Side-chain preferences of an antibody Fv against a DUF1064 protein

The target was a DUF1064 domain-containing protein from Metabacillus. Its modelled site consisted mainly of strands, with an adjoining loop and part of a helix. All structures and outcomes described here were computed predictions, and none was tested by experiment.

Target sequence: MKILKLSKKAYKQYTTTVKGNEDTDMDQVARKLTRNIQIVKEKVERHKWMKEKLIHESMFWTTYCYGDLHIKVWNGKVIRVKNFQGDNEFEFFVPKRRYEQISKQLRIEGYEKKFSRKKNNRKFV

Starting Fv: VH: EVQLVESGGGLVQPGGSLRLSCAASGFSISKYIIHWVRQAPGKGLEWVASIDLFDGLTSYADSVKGRFTISADTSKNTAYLQMNSLRAEDTAVYYCARDPELGFFPPSMSLAYWGQGTLVTVSS VL: DIQMTQSPSSLSASVGDRVTITCRASQSVYSYLAWYQQKPGKAPKLLIYSASSLQSGVPSRFSGSRSGTDFTLTISSLQPEDFATYYCQQGYYGPLTFGQGTKVEIK

This is the structural model for those sequences.
């Protein structure tokens, strides 16, 4: 899974509008946005009728709609981000297990693979 | 109010060059996509080039790639079309046009505002 | 490139007639389709955007619809000011492309 590049403007937009990310660094924001886009792509792959709602293509860029978080991408780079802050009835379901798997694959903070004492202690019994 | 005014058209010989201007008022060009669309006499509409100045992205029709350059000067709120190596088939009225507001929803890429056009004639 | 094929290329109609113009995309453009009206010596005027949304200031007798890759502009009761050439335009993929135009003339 290739981590998208991130513009300074999109970084500022993300950290000022996405709660809990005010101090998230540029590398981690790029990984989080890559996760969001991957989930949109997978949802459209399973439910192709959703493409018109969730992926908007143009002569310049592609916009991915992760619920109210809209992510504009050009040439492998996130160039703009807007968070509409959800006031609509339309639901964007995020599969929790897939979200966690992608988070670990992308080494997002709080989801990095770490050895657990419980896992290492499973040899008892 | 939104206005677009084209200028710089005229008569030019094949192989010549011309620069068209699109002076904008009532909005900042840095927030929108500006398009050039041309219409040969008695013919239909043909898209030529577009610029998103905010991101520095440009796009060109295959018929003009390598010969035409779209650009802008935000201090003058003006877009430009530099036309080089002109051919007889480039003879047309050239319009500049603006899409709807460039928000985070993709624009419809519809041309809500148009200038009056400027005529370019390429003839020996 | 996405080709837009309009039909008919011209039609004759009387004031009060219902007029239908069709535009077909060579591949899916979803709802990224616009309709323009152009009178001689004037710039085109946007009528319909996003396949079916009426532009501000455009009379309600104009409407647009989509069925797959087929798009329709309808004028429910033609008025004297509606005699013009009409163009469709896709804005989804690659270069913006226009239909060839449909000239609506007085019968």

Binder residues are labelled HC (heavy chain) or LC (light chain) and numbered sequentially along each chain. Each candidate was made from, and compared with, the best design so far, termed the reference.

The first candidate, HC Ser59Asn/HC Phe105Leu/LC Ser31Leu, ranked lower than the starting Fv. HC Ser59 had lain against target Met59 and Phe60, HC Phe105 had met target Phe84, and LC Ser31 had hydrogen-bonded to target Glu52. Leucine cannot form a side-chain hydrogen bond, but without a reliable pose the cause remained uncertain.

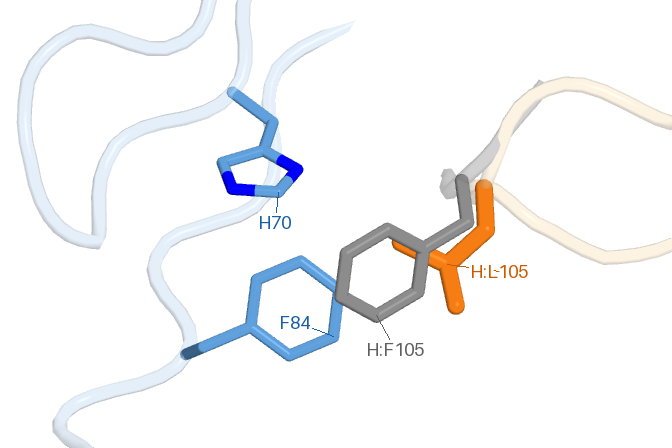
HC Phe105Leu near target His70 and Phe84, with the old side chain gray, the new one orange and target residues blue. Throughout, dashed lines are the polar contacts of just the one model drawn; the text goes by what most predictions agree on, which may be fewer bonds.

HC Leu57Trp/HC Pro107Trp was predicted to bind more weakly. The leucine had rested on target Phe60 and Trp74, and the proline on target Trp61. The candidate could not be placed with confidence, perhaps because the tryptophans crowded this aromatic surface.

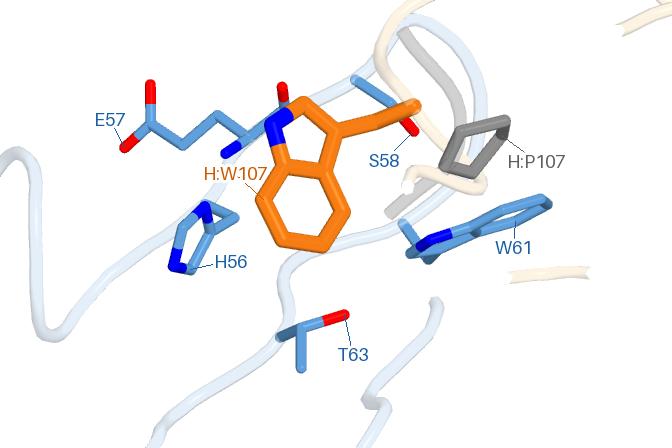
HC Pro107Trp, overlaid on the reference pose, near target His56, Ser58 and Trp61.

With HC Phe105Thr/LC Tyr92Asp/LC Leu96Gly, predicted affinity fell. LC Tyr92 had hydrogen-bonded to target Glu57, which an aspartate might repel. Glycine removed the side chain that had covered target Met59, and threonine replaced the ring beside target Phe84. No dependable structure emerged to distinguish these effects.

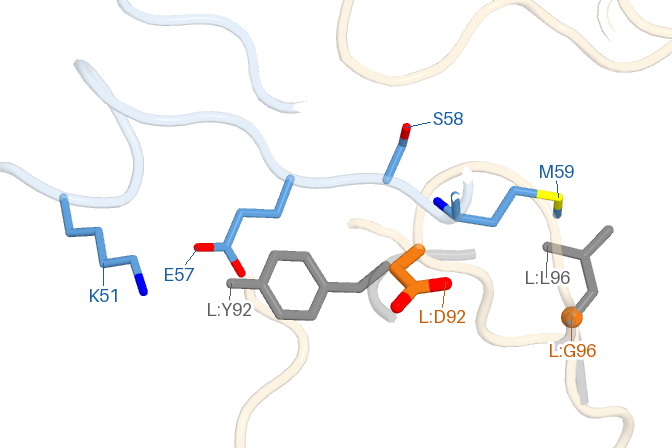
LC Tyr92Asp/LC Leu96Gly, overlaid on the reference pose, near target Glu57 and Met59.

HC Phe54Glu/HC Pro106Ile/LC Tyr32Lys ranked higher and became the reference. Whereas HC Phe54 had leaned on target Lys9 and Arg80, the glutamate formed a salt bridge and a backbone hydrogen bond with Arg80. HC Ile106 kept the proline's contact with target His56 and also reached His70, while LC Lys32 lost the tyrosine's hydrogen bond to His56. The unchanged HC Phe105 gained packing against target Thr63 and Val81 and a backbone hydrogen bond to Thr63. Both charge pairing and a better-seated CDR-H3 loop may have contributed.

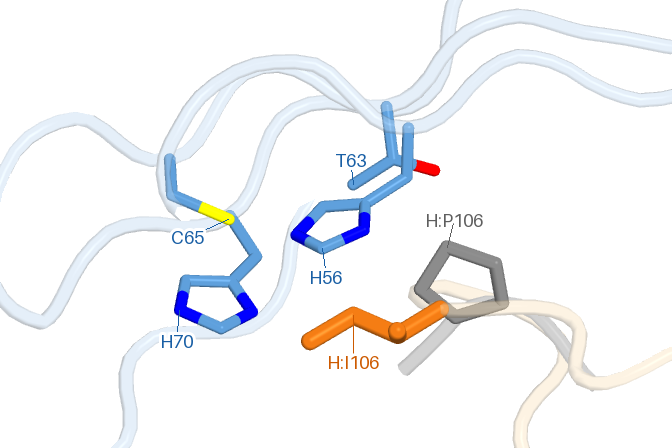
HC Pro106Ile beside target His56, Thr63, Cys65 and His70.

HC Ser50Trp/HC Phe104Met/HC Phe105Gln was predicted to be severely damaging. In the reference, HC Ser50 adjoined target Met59 and Phe60, HC Phe104 lay on target Trp61, and HC Phe105 nestled among target Thr63, His70, Lys72, Arg80, Val81 and Lys82. The new pose was uncertain, but tryptophan may have been too large for the serine's space, and glutamine too polar to replace the ring.

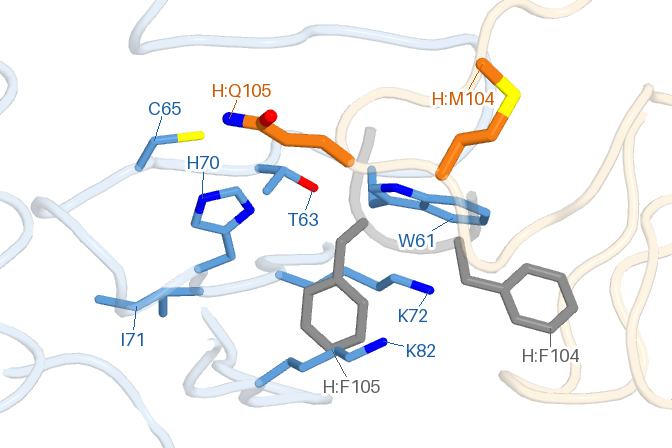
HC Phe104Met/HC Phe105Gln, overlaid on the reference pose, near target Trp61, Thr63, His70 and Lys72.

For HC Ser50Tyr/HC Asp55Ser/LC Tyr30Arg, predicted affinity fell sharply. HC Asp55 had formed salt bridges with target Lys72 and Arg80, and LC Tyr30 had lain against target Lys51 and Glu52. Lost charge pairing and added bulk at HC position 50 were plausible causes, although no trustworthy pose was obtained.

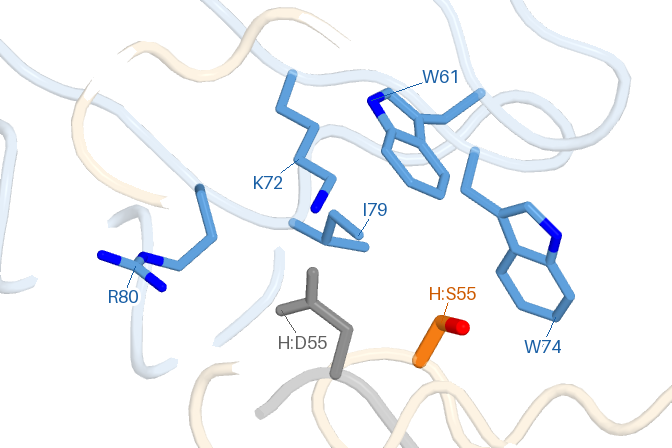
HC Asp55Ser beside target Lys72, Ile79 and Arg80.

HC Glu54Phe/HC Phe104Met was predicted to be tolerated, ranking about level with the reference, which was retained. The restored phenylalanine lost the salt bridge to target Arg80 but kept the packing and backbone hydrogen bond. The methionine preserved a backbone bond to target Lys72 while releasing Trp61, and HC Ile106 lost target His70. Neither that salt bridge nor the ring at HC position 104 therefore appeared essential.

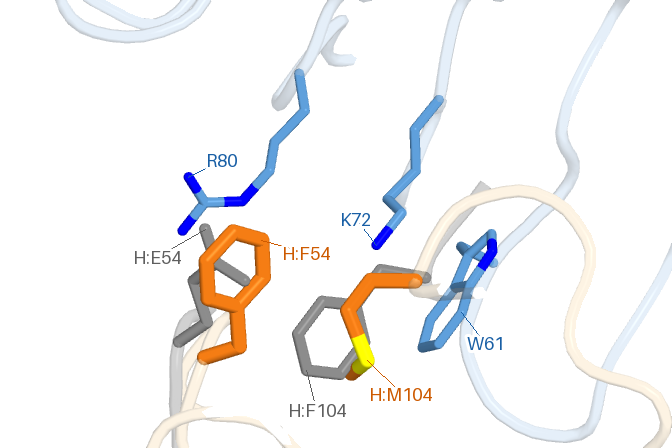
HC Glu54Phe/HC Phe104Met near target Trp61, Lys72 and Arg80.

HC Asp55Trp/HC Pro107Thr/LC Lys32His ranked far lower. It removed the aspartate that bridged target Lys72 and Arg80, the proline next to target Ser58 and Trp61, and a lysine that only grazed target His56. Its own contacts could not be assigned reliably, but losing the acid was again a possible cost.

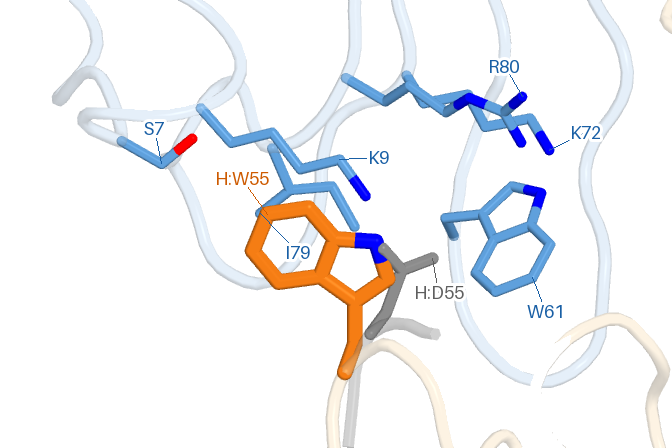
HC Asp55Trp near target Lys9, Lys72, Ile79 and Arg80.

HC Glu54Phe/HC Ile106Pro was predicted to bind much more weakly. These reversions removed the glutamate paired with target Arg80 and the isoleucine against target His56 and His70, and left no convincing pose. Since HC Phe54 had been tolerated alongside HC Met104, the proline was the likelier cause, possibly because it restricted the backbone next to HC Phe105.

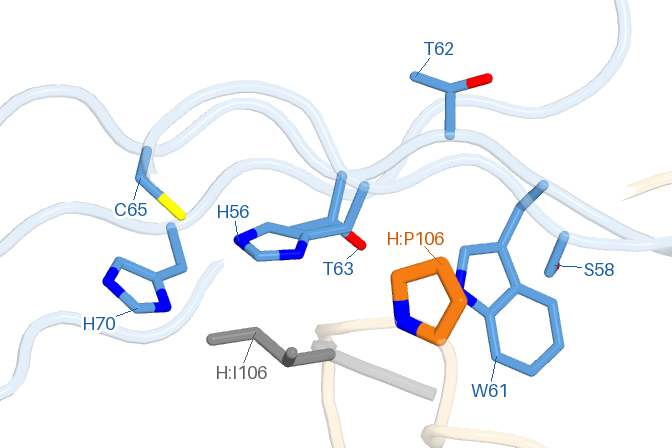
HC Ile106Pro, overlaid on the reference pose, near target His56, Thr63 and His70.

With HC Phe104Ser/LC Tyr93Pro, predicted affinity rose, and both mutations were carried forward. The serine gave up the phenylalanine's packing on target Trp61 and its backbone hydrogen bonds to Trp61 and Lys72. The proline settled against target Glu57, which the tyrosine had scarcely reached. The contacts alone did not explain the gain, which may have reflected more favorable loop conformations.

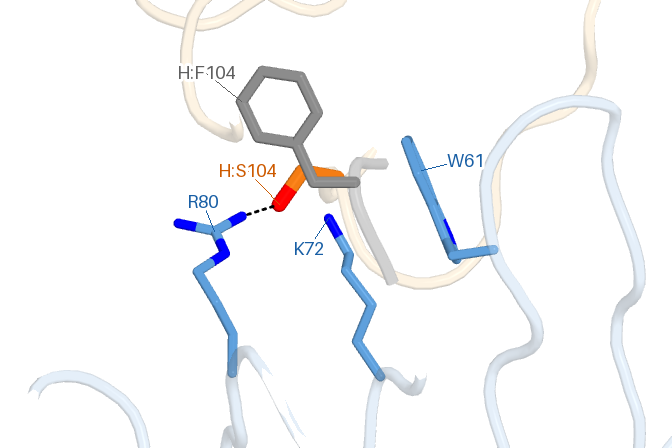
HC Phe104Ser beside target Trp61, Lys72 and Arg80.

HC Ser28Thr/HC Leu102Pro was predicted to be advantageous and became the reference. Neither position touched the target consistently, before or after mutation. Elsewhere, LC Tyr92 gained packing against target His56, while HC Ile106 lost target His70 and LC Pro93 lost target Glu57. The benefit was presumably indirect, perhaps through stiffening of CDR-H3.

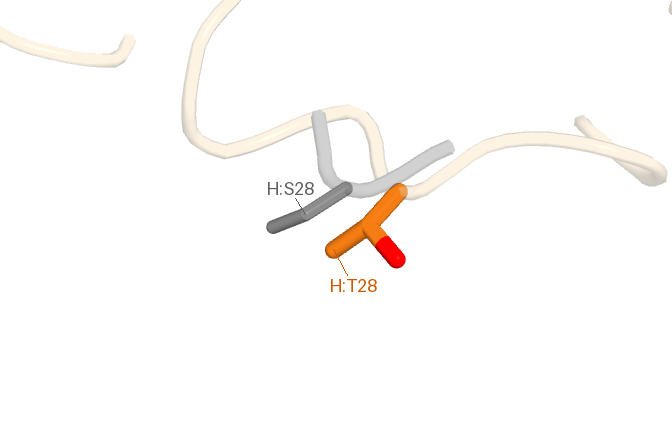
HC Ser28Thr, with no target residue close enough to be drawn.

HC Phe105Lys/LC Tyr30Phe/LC Gly94Ile ranked far lower. Lysine would bring a positive charge to where the ring had met target Lys72, Arg80 and Lys82. LC Phe30 lacked the hydroxyl of a tyrosine that had hydrogen-bonded to target Lys51, and LC Ile94 added bulk where glycine had skirted target Glu57, Ser58 and Met59. With the pose unresolved, any of these could have been responsible.

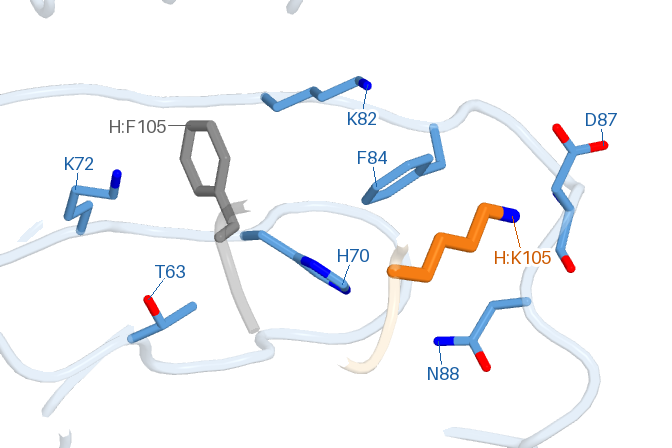
HC Phe105Lys, overlaid on the reference pose, near target Thr63, His70, Lys72 and Lys82.

HC Asp52Leu/HC Ile106Ser caused a large fall in predicted affinity. The aspartate had contacted target Phe60 and Trp61, whereas leucine retained only Trp61. The serine stayed against target His56 and added a hydrogen bond to it. Although other binder residues gained contacts with Trp61, HC Ser50 lost target Phe60 and HC Glu54 lost its packing and salt bridge with target Arg80, suggesting an unfavorable shift of CDR-H2.

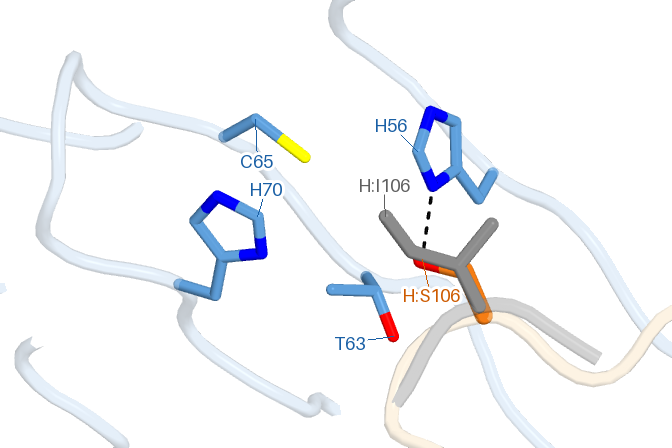
HC Ile106Ser beside target His56, Thr63, Cys65 and His70.

HC Asp55Gln/LC Gly94Leu was predicted to be strongly damaging. Glutamine remained against target Ile79 but lost the salt bridges to Lys72 and Arg80, and HC Glu54 no longer packed against Arg80. The leucine made firmer contact with target Met59 than glycine had. The missing charge offered the simplest explanation, although replacing glycine might also have strained CDR-L3.

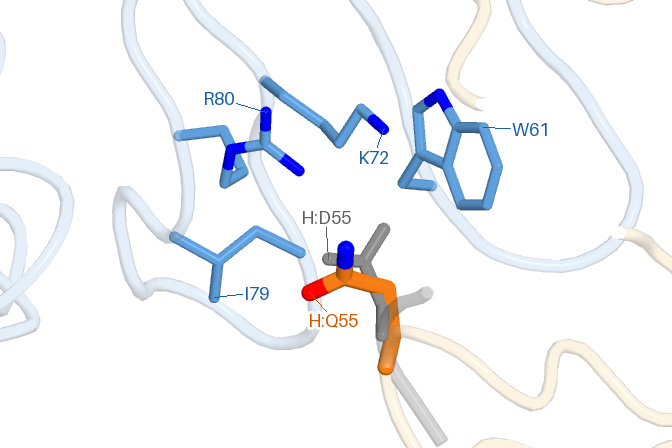
HC Asp55Gln beside target Lys72, Ile79 and Arg80.

HC Pro107Ser/LC Pro95Tyr was predicted to bind far more weakly. Both positions made only glancing contact, the first moving from target Ser58 to Trp61 and the second staying near target Met59. Contacts were reshuffled around them: HC Asp52 exchanged packing for a hydrogen bond with target Trp61, HC Ser59 lost target Met59, and LC Tyr92 lost target His56. One or both prolines may thus have served to shape their loops.

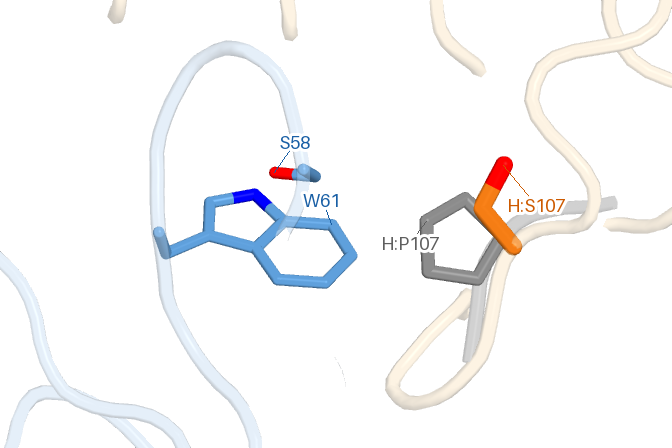
HC Pro107Ser near target Ser58 and Trp61.

HC Asp55Gly/HC Ser104Asp ranked lower. Glycine lost the salt bridges to target Lys72 and Arg80 and the contact with Ile79. The new aspartate made a backbone hydrogen bond to Lys72 but no salt bridge. LC Pro93 gained contacts along target Glu57, Ser58 and Met59, which may have softened the loss.

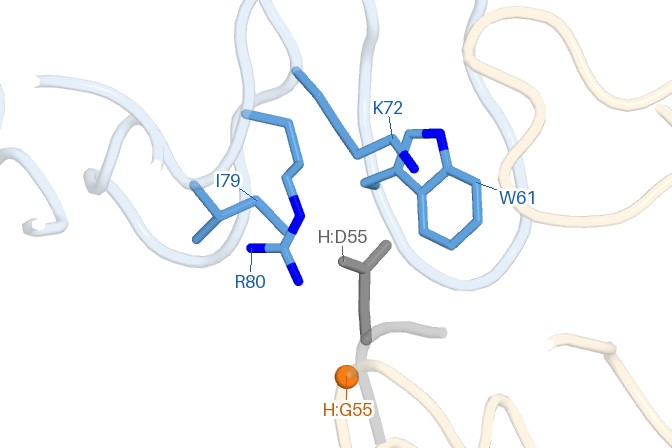
HC Asp55Gly near target Lys72, Ile79 and Arg80.

The best design overall carried HC Ser28Thr/Phe54Glu/Leu102Pro/Phe104Ser/Pro106Ile and LC Tyr32Lys/Tyr93Pro. It ranked far higher than the starting Fv, and its interface was predicted with moderate confidence.

Final Fv: VH: EVQLVESGGGLVQPGGSLRLSCAASGFTISKYIIHWVRQAPGKGLEWVASIDLEDGLTSYADSVKGRFTISADTSKNTAYLQMNSLRAEDTAVYYCARDPEPGSFIPSMSLAYWGQGTLVTVSS VL: DIQMTQSPSSLSASVGDRVTITCRASQSVYSKLAWYQQKPGKAPKLLIYSASSLQSGVPSRFSGSRSGTDFTLTISSLQPEDFATYYCQQGYPGPLTFGQGTKVEIK

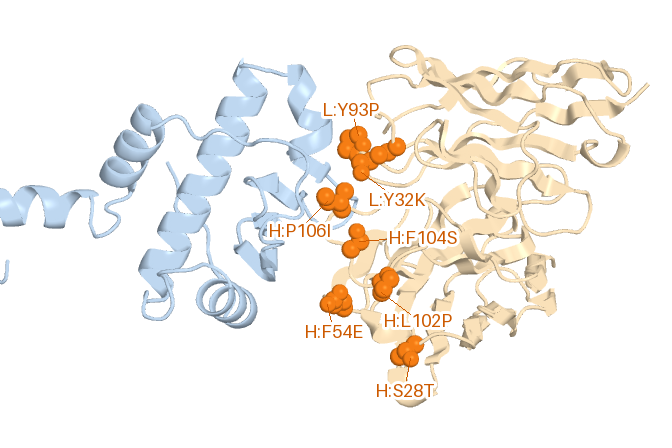
The final complex, with the target pale blue, the binder pale orange and side chains that differ from the start as orange spheres.

Taken together, the predictions favored an aspartate at HC position 55, facing target Lys72 and Arg80, and a phenylalanine at HC position 105, lying across the target's strands. Every candidate that replaced either ranked lower, although no mutation was examined alone. Isoleucine appeared preferable to proline or serine at HC position 106, beside target His56, whereas HC positions 54 and 104 were more permissive. The favored design covered target Met59 and Phe60 with small residues at HC positions 50 and 59 and hydrophobic ones such as HC Leu57 and LC Leu96, while LC Tyr30 and LC Tyr92 hydrogen-bonded to target Lys51 and Glu57, respectively. The predictions argued against bulky side chains at HC position 50 or LC position 94, against neutralizing HC Asp55 or making HC position 105 polar, and against removing HC Pro107 and LC Pro95 together, however little they touched the target.